How can a small protein grip a surface made mostly of leucines, alanines and glycines? This site on a STAS domain-containing protein from Pseudomonadota posed that problem: its helices offered nonpolar side chains and exposed backbone, with charged residues scattered around them. Such chemistry asks a partner to fit closely without burying polar groups unpaired.

Target sequence: MRLASHLDLGAAAPLLAEFKRARRQPIEVDASAVERIGGLCLQALLAAEATWRADSVPFRIVQPSQSFVEALRLAGAESILMPEATQ

Starting 93-residue minibinder: SPEEIVEEILEILRNADGVSFTAPSKAKGSPDPSFHVFAKSGKPLFIVDYNEDEVVITQFSPEEQAKELVKKLAKEAKVKVYPKGQLEEILQQ

Predicted structure:
């Protein structure tokens, strides 16, 4: 699953729909193209991580762009979405 | 208009004690502008996203300070609010 470069308000519903379809399957989320991410899309990622964790299915963000990492840090979400980056 | 709503929100935040916020992003050709709101401690409270059609608040903190401030903003301005956990419910249905 590859994230769009501009994760704005309009991107949130399609993003959730993709996670719903992939639910209960291991997922790798490619964040390499991300230039900006808004709060609603960021919460969609947090919701997906929590759902995969509840299902005991692997969830990973891979190849995160610098912009993506910076947005996660600002929102306090890096340790949740990318625990390997902290250890 | 969403721009007027955002100015109203910013005025409320400037007058609120114990919060800070980032400058709204508005780079041309970019995704919708957004800004982050923090407690005095630096803890993230919520994010405001907006475009030509709407203003959306997404809560990150369950703290009473964040809840009270978001409630005040929603009462005084036309915004959509996504409480913490709402997107999990939608995804898990």
């Amino acid at each position: 699953m590859r994230l769009a470069s501009h994760l704005d308000l309009g991107a949130a519903a399609p993003l959730l729909a993709e996670f719903k379809r992939a639910r209960r399957q291991p997922i790798e989320v490619d964040a390499s193209a991300v230039e900006r991410i808004g709060g609603l899309c960021l919460q969609a990622l947090l919701a997906a991580e929590a759902t995969w964790r509840a299902d005991s299915v692997p969830f990973r963000i891979v190849q995160p762009s610098q912009s993506f990492v910076e947005a996660l840090r600002l929102a306090g979400a890096e340790s949740i979405l990318m625990p390997e980056a902290t250890q | 208009s969403p721009e007027e709503i955002v100015e109203e929100i910013l005025e409320i935040l400037r007058n609120a004690d114990g919060v800070s916020f980032t400058a709204p992003s508005k780079a041309k050709g970019s995704p919708d502008p957004s800004f982050h709101v923090f407690a005095k401690s630096g803890k993230p409270l919520f994010i405001v996203d907006y475009n030509e059609d709407e203003v959306v608040i997404t809560q990150f903190s369950p703290e009473e300070q964040a809840k009270e401030l978001v409630k005040k903003l929603a009462k005084e301005a036309k915004v959509k609010v996504y409480p913490k956990g709402q997107l999990e419910e939608i995804l898990q249905q």

All structures and changes in binding described here were predicted by computation, and none was measured. Each variant was made from the best design so far, called the incumbent, and compared with it. Every change was in the binder.

## Variant 1: F60->I

The binder's loop residue F60 lay against target L42, Q43, L46 and A75. Replacing it with isoleucine left predicted affinity about the same, so the starting design remained the incumbent. I60 reached only target A75, which suggested that the ring's wider contacts added little net benefit.

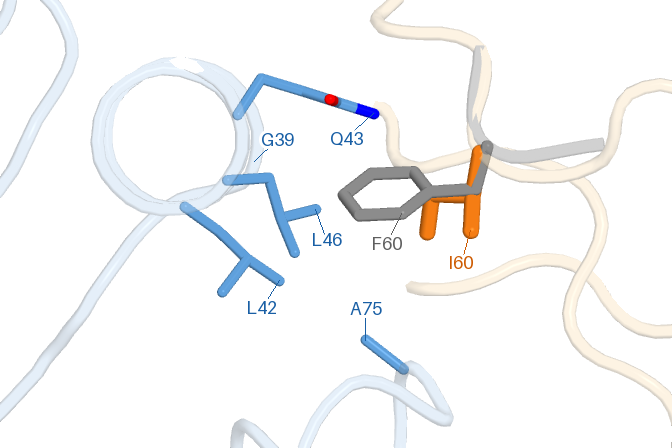
F60->I beside target L42, Q43, L46 and A75, with the old side chain gray, the new one orange and target residues blue. Each close-up shows one of several predicted models, with close polar atoms joined by dashes; the description keeps to bonds found in a majority of the models.

## Variant 2: Q92->R

Q92, in the binder's third helix, touched and hydrogen-bonded to target R23 and T51. Arginine was predicted to be tolerated, without advantage, and was not kept. It gave up R23, stayed against T51 and bonded to the backbone of target A50, while binder S34 gained a bond to target R36. Gains and losses may have canceled.

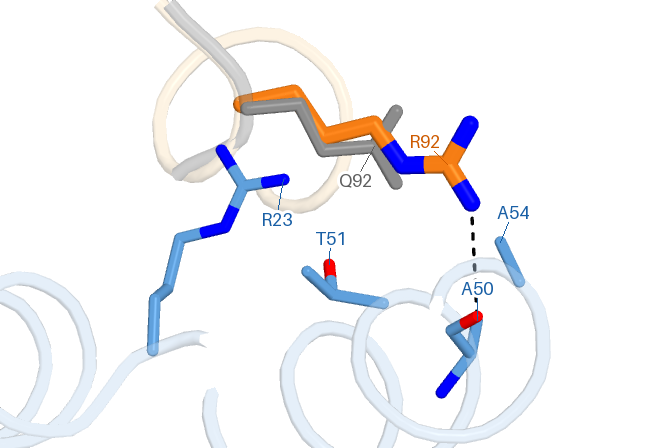
Q92->R with target R23, A50 and T51.

## Variant 3: D49->G

On the binder's third strand, D49 contacted target L9 and G38 and hydrogen-bonded to the backbone of G39 and L40. The change to glycine was computed to be unfavorable and was dropped. G49 only grazed target L9, and binder L87 lost contact with target L40. A carboxylate suits the free backbone NH groups at the start of a helix, and removing it probably left them without a partner.

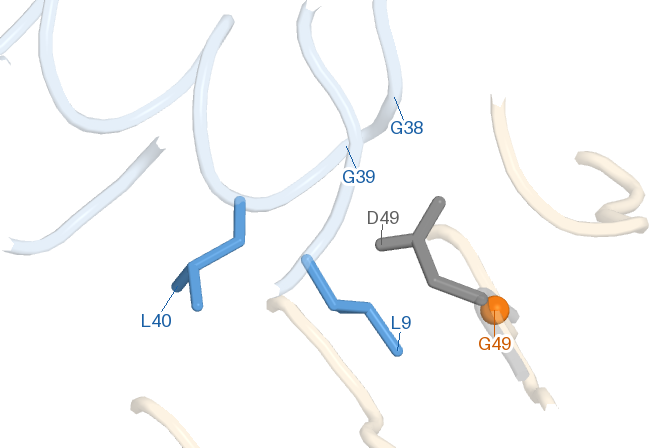
D49->G with target L9, G38, G39 and L40.

## Variant 4: P33->Y

P33, on the binder's second strand, had no lasting contact with the target. With tyrosine there, predicted affinity rose, and this variant became the incumbent. Y33 merely brushed target R36, but its neighbors changed: binder S30 gained contacts with target H6 and D8, and binder D32 with target L9, although binder D49 lost its bond to target L40. Removing proline's backbone constraint may have let the adjoining loop settle.

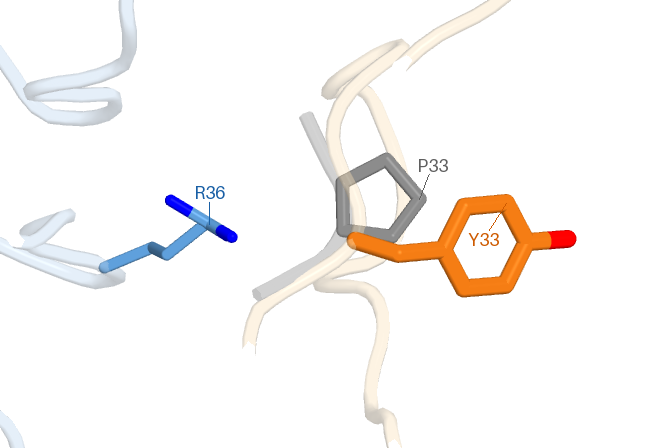
P33->Y near target R36.

## Variant 5: E54->K

The binder's loop residue E54 rested on target L9. Reversing its charge with lysine was neutral in the prediction, and the incumbent stayed. K54 touched the same leucine, presumably because either side chain could supply a stretch of nonpolar carbon.

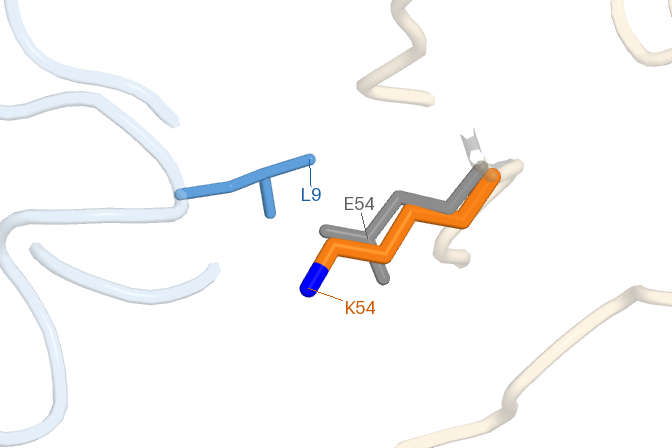
E54->K beside target L9.

## Variant 6: D32->E

Binder D32, in a loop, touched target D8 and L9 and hydrogen-bonded to the L9 backbone, placing its negative charge near that of D8. Glutamate came out ahead in the prediction and was carried forward. E32 kept those contacts and added a bond from its own backbone to target R36. The like charges remained close, so extra reach seemed a likelier explanation than relief of repulsion.

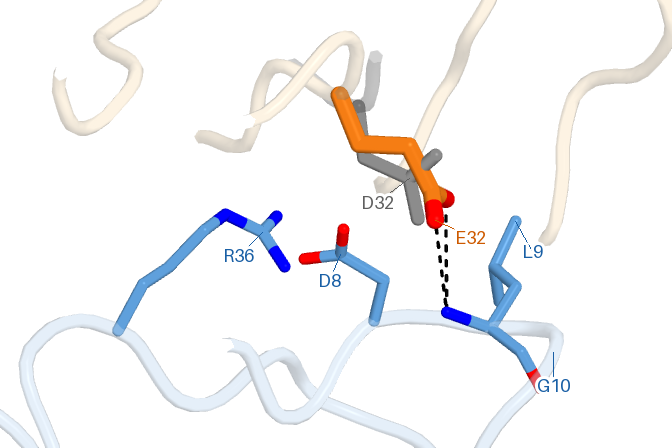
D32->E with target D8, L9 and R36.

## Variant 7: H36->R

H36, on the binder's second strand, covered target L74 and A75. Predicted affinity fell with arginine, and histidine was retained. The new side chain held L74 but lost A75, and binder E32 lost its backbone bond to target R36. A long, charged side chain was probably a poorer match than a compact ring for this nonpolar patch.

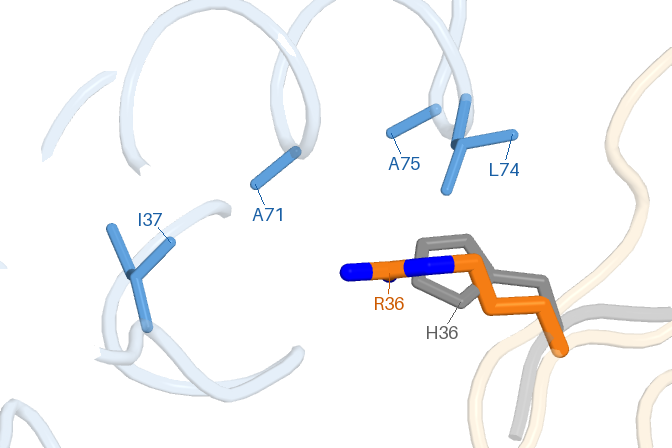
Binder H36->R with target A71, L74 and A75.

## Variant 8: I5->T

I5, in the binder's first helix, lay away from the interface. Threonine made no appreciable difference to predicted affinity and was not adopted. It did not reach the target either, and binder F60 lost its contact with target A75 at no evident cost.

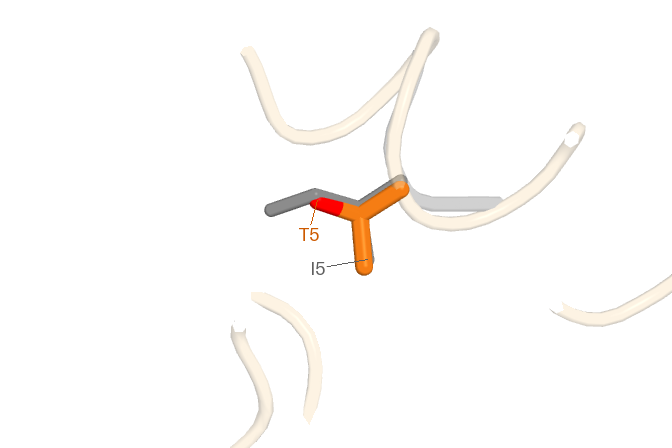
I5->T, with no target residue near enough to be drawn.

## Variant 9: F60->I, E76->K, Q86->K and E89->K

Binder F60 now contacted target G39, L42, Q43, L46 and A75, whereas the binder's E76 in a loop and Q86 and E89 in the third helix had no stable target partners. Together, isoleucine and the three lysines were computed to be favorable, and all four entered the incumbent.

I60 only skimmed target L42 and A75, as K86 did target Q43. Elsewhere, binder T22 met target L74, and the backbones of binder P83 and L87 gained hydrogen bonds to target Q43. A subtle repositioning or the more positive charge may have helped. F60->I alone had been neutral in the starting design, and no single change could be credited.

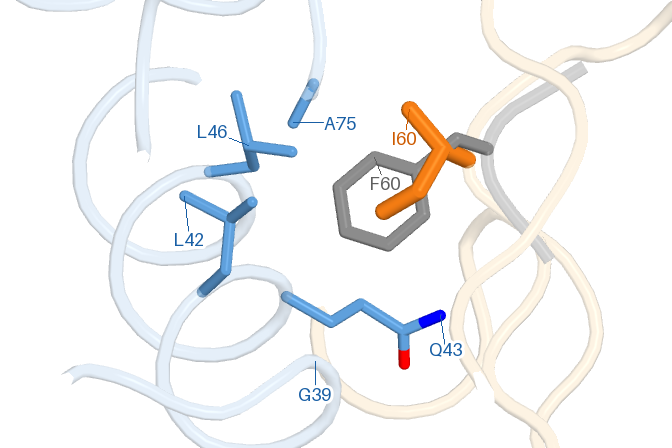
F60->I with target G39, L42, Q43, L46 and A75.

## Variant 10: S30->E, H36->V, D49->E and Y82->I

Binder S30 contacted target H6 and D8, binder H36 covered target L74 and A75, and binder D49 bonded to the target's G39 backbone. On the fifth strand, binder Y82 met target L40 and Q43. With all four replaced, predicted affinity was far lower, and the set was discarded.

E30 formed a salt bridge with target R36, and E49 bonded to the target backbone at G39 and L40. However, V36 scarcely reached target L74, I82 lacked the backbone bond to target Q43, and binder S34, E54 and T58 lost contacts. The new polar interactions apparently could not offset a poorer overall fit, though no one change could be blamed.

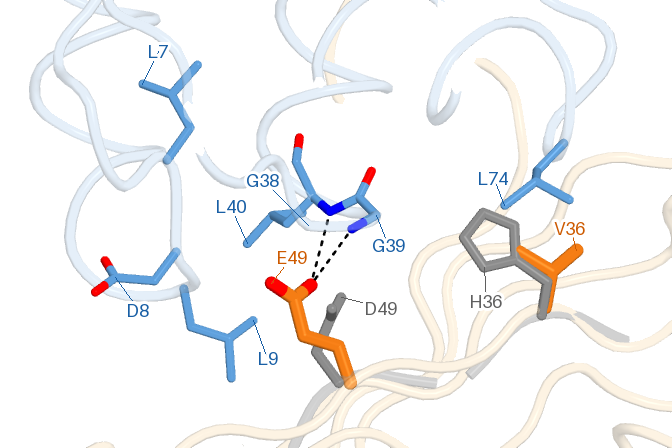
D49->E and H36->V with target L9, G38, G39, L40 and L74.

## Variant 11: L91->Y

L91, in the binder's third helix, nestled among target L16, F19, K20, A47, A48 and T51. Tyrosine was predicted to be severely damaging and was rejected. It touched all the same residues and added a backbone bond to target R23, but binder T22, S34 and H36 lost contacts elsewhere. The larger, more polar ring may have fitted this pocket only by displacing the rest of the binder.

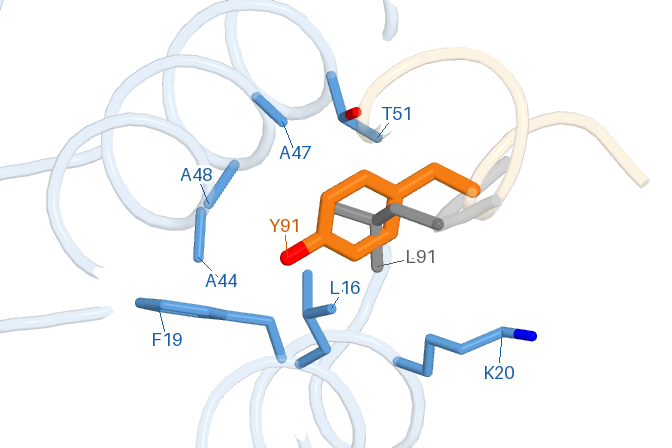
L91->Y among target L16, F19, K20, A47, A48 and T51.

## Variant 12: Q92->H

In the incumbent, binder Q92 leaned on target R23 and T51 and hydrogen-bonded to T51. Histidine came out level in the prediction, so glutamine stayed. H92 preserved both interactions with T51 and lost R23. As with arginine earlier, contact with target R23 appeared dispensable.

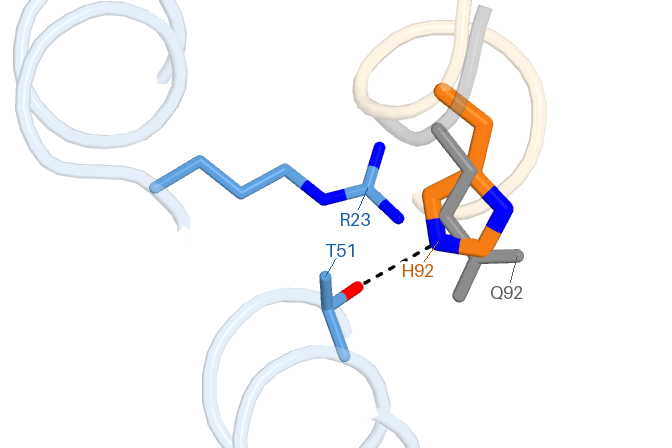
Q92->H with target R23 and T51.

## Variant 13: Y33->K

Binder Y33 made only glancing contact with target R36. Predicted affinity held steady with lysine, and the incumbent was unchanged. K33 touched that arginine just as lightly. Since such different side chains served equally, the earlier gain probably came from losing proline more than from adding a ring.

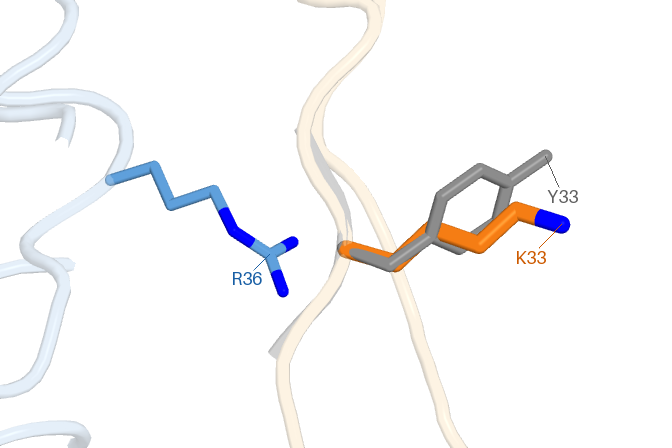
Y33->K near target R36.

## Variant 14: S30->M, H36->F, D49->S and N51->S

Binder S30 and D49 hydrogen-bonded to target D8 and G39 respectively, binder H36 lay on target L74 and A75, and the binder's loop residue N51 grazed target L9. This combination came out far behind in the prediction and was not kept.

M30 spread over target H6, D8 and R36, and F36 kept the histidine's partners, but both hydrogen bonds disappeared. S51 had no stable contact, and binder T22, T58 and P83 also lost interactions. Losing the carboxylate at position 49 was a plausible contributor, given the glycine result, but this variant did not isolate it.

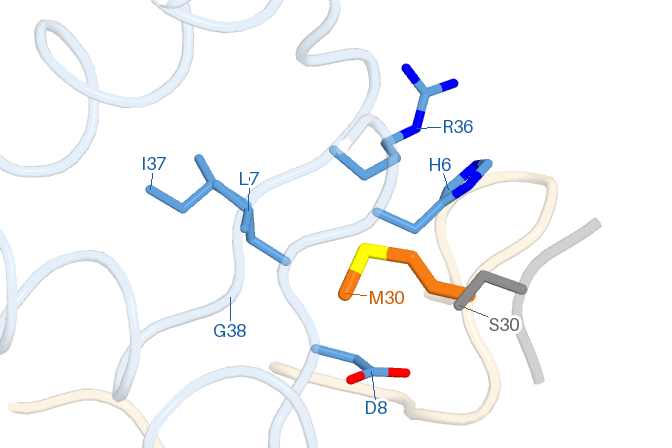
S30->M with target H6, D8 and R36.

## Variant 15: K26->R

The binder's loop residue K26 did not engage the target consistently. Arginine was predicted to be tolerated but offered no gain, so lysine remained. R26 likewise found no regular partner, and keeping the same charge probably left little to distinguish them.

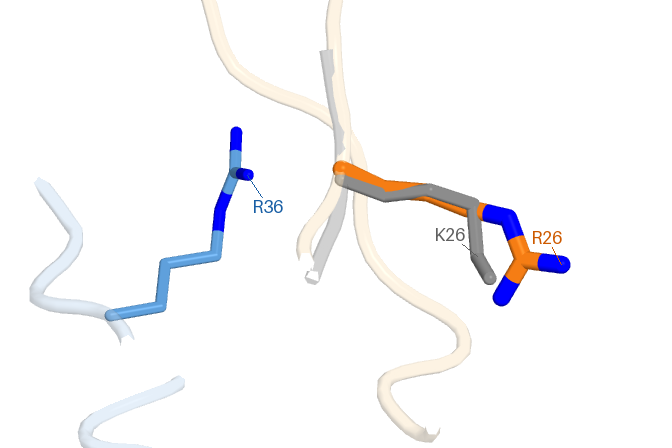
K26->R near target R36.

## Variant 16: I47->Y

I47, on the binder's third strand, sat against target G39. Predicted affinity was lower with tyrosine, and isoleucine was kept. Y47 extended to target L42 and A75 as well, but binder T22 lost target L74, and binder S30 lost target H6 and D8. Glycine allows a close approach, and extra bulk opposite it may have pried other parts of the interface apart.

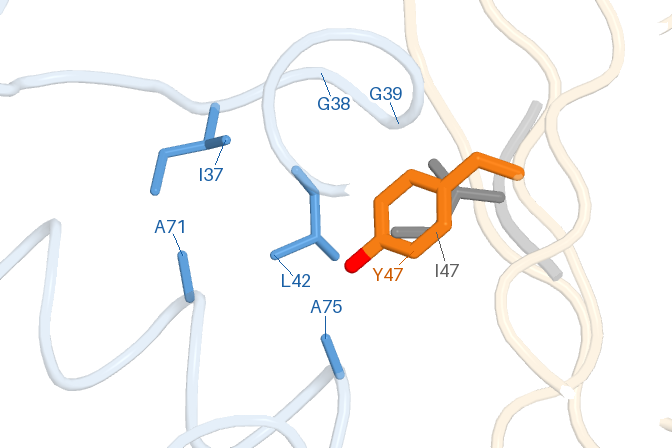
I47->Y with target G39, L42 and A75.

## The resulting design and its lessons

Variant 9 was the best overall, carrying P33->Y, D32->E, F60->I, E76->K, Q86->K and E89->K. Its predicted affinity was far higher than that of the starting design, and its interface was modeled with confidence.

Final sequence: SPEEIVEEILEILRNADGVSFTAPSKAKGSPEYSFHVFAKSGKPLFIVDYNEDEVVITQISPEEQAKELVKKLAKKAKVKVYPKGKLEKILQQ

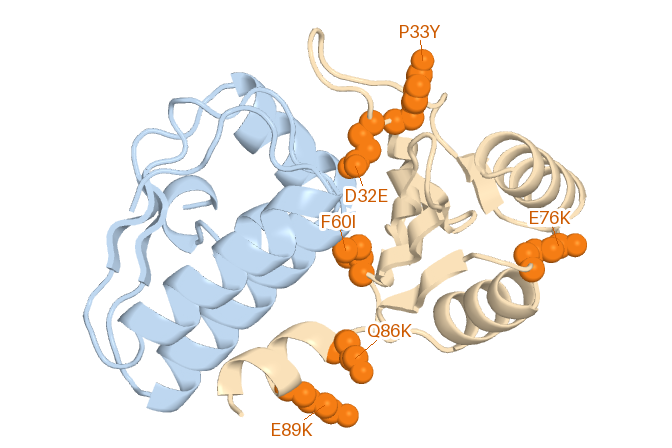
The whole final complex, with the target pale blue, the binder pale orange and side chains that differ from the start as orange spheres.

The predictions favored moderately sized nonpolar side chains on the target's helices: binder L91 in the pocket around target F19 and A48, and binder I47 over target G39. Binder H36 suited target L74 and A75 better than arginine did. Binder T58 and L87 also lay against target L40 and Q43, although neither was varied.

Among polar contacts, the predictions favored aspartate at binder position 49, facing the target's G39 backbone, and glutamate at position 32, followed by a residue other than proline. Binder positions 26, 54, 60 and 92 accepted the alternatives tried, while the three added lysines were supported only as a group with I60. The changes to avoid were tyrosine at binder 47 or 91, arginine at 36, and loss of the carboxylate at 49. Extra contacts at one position often brought no predicted benefit when others across the interface were lost.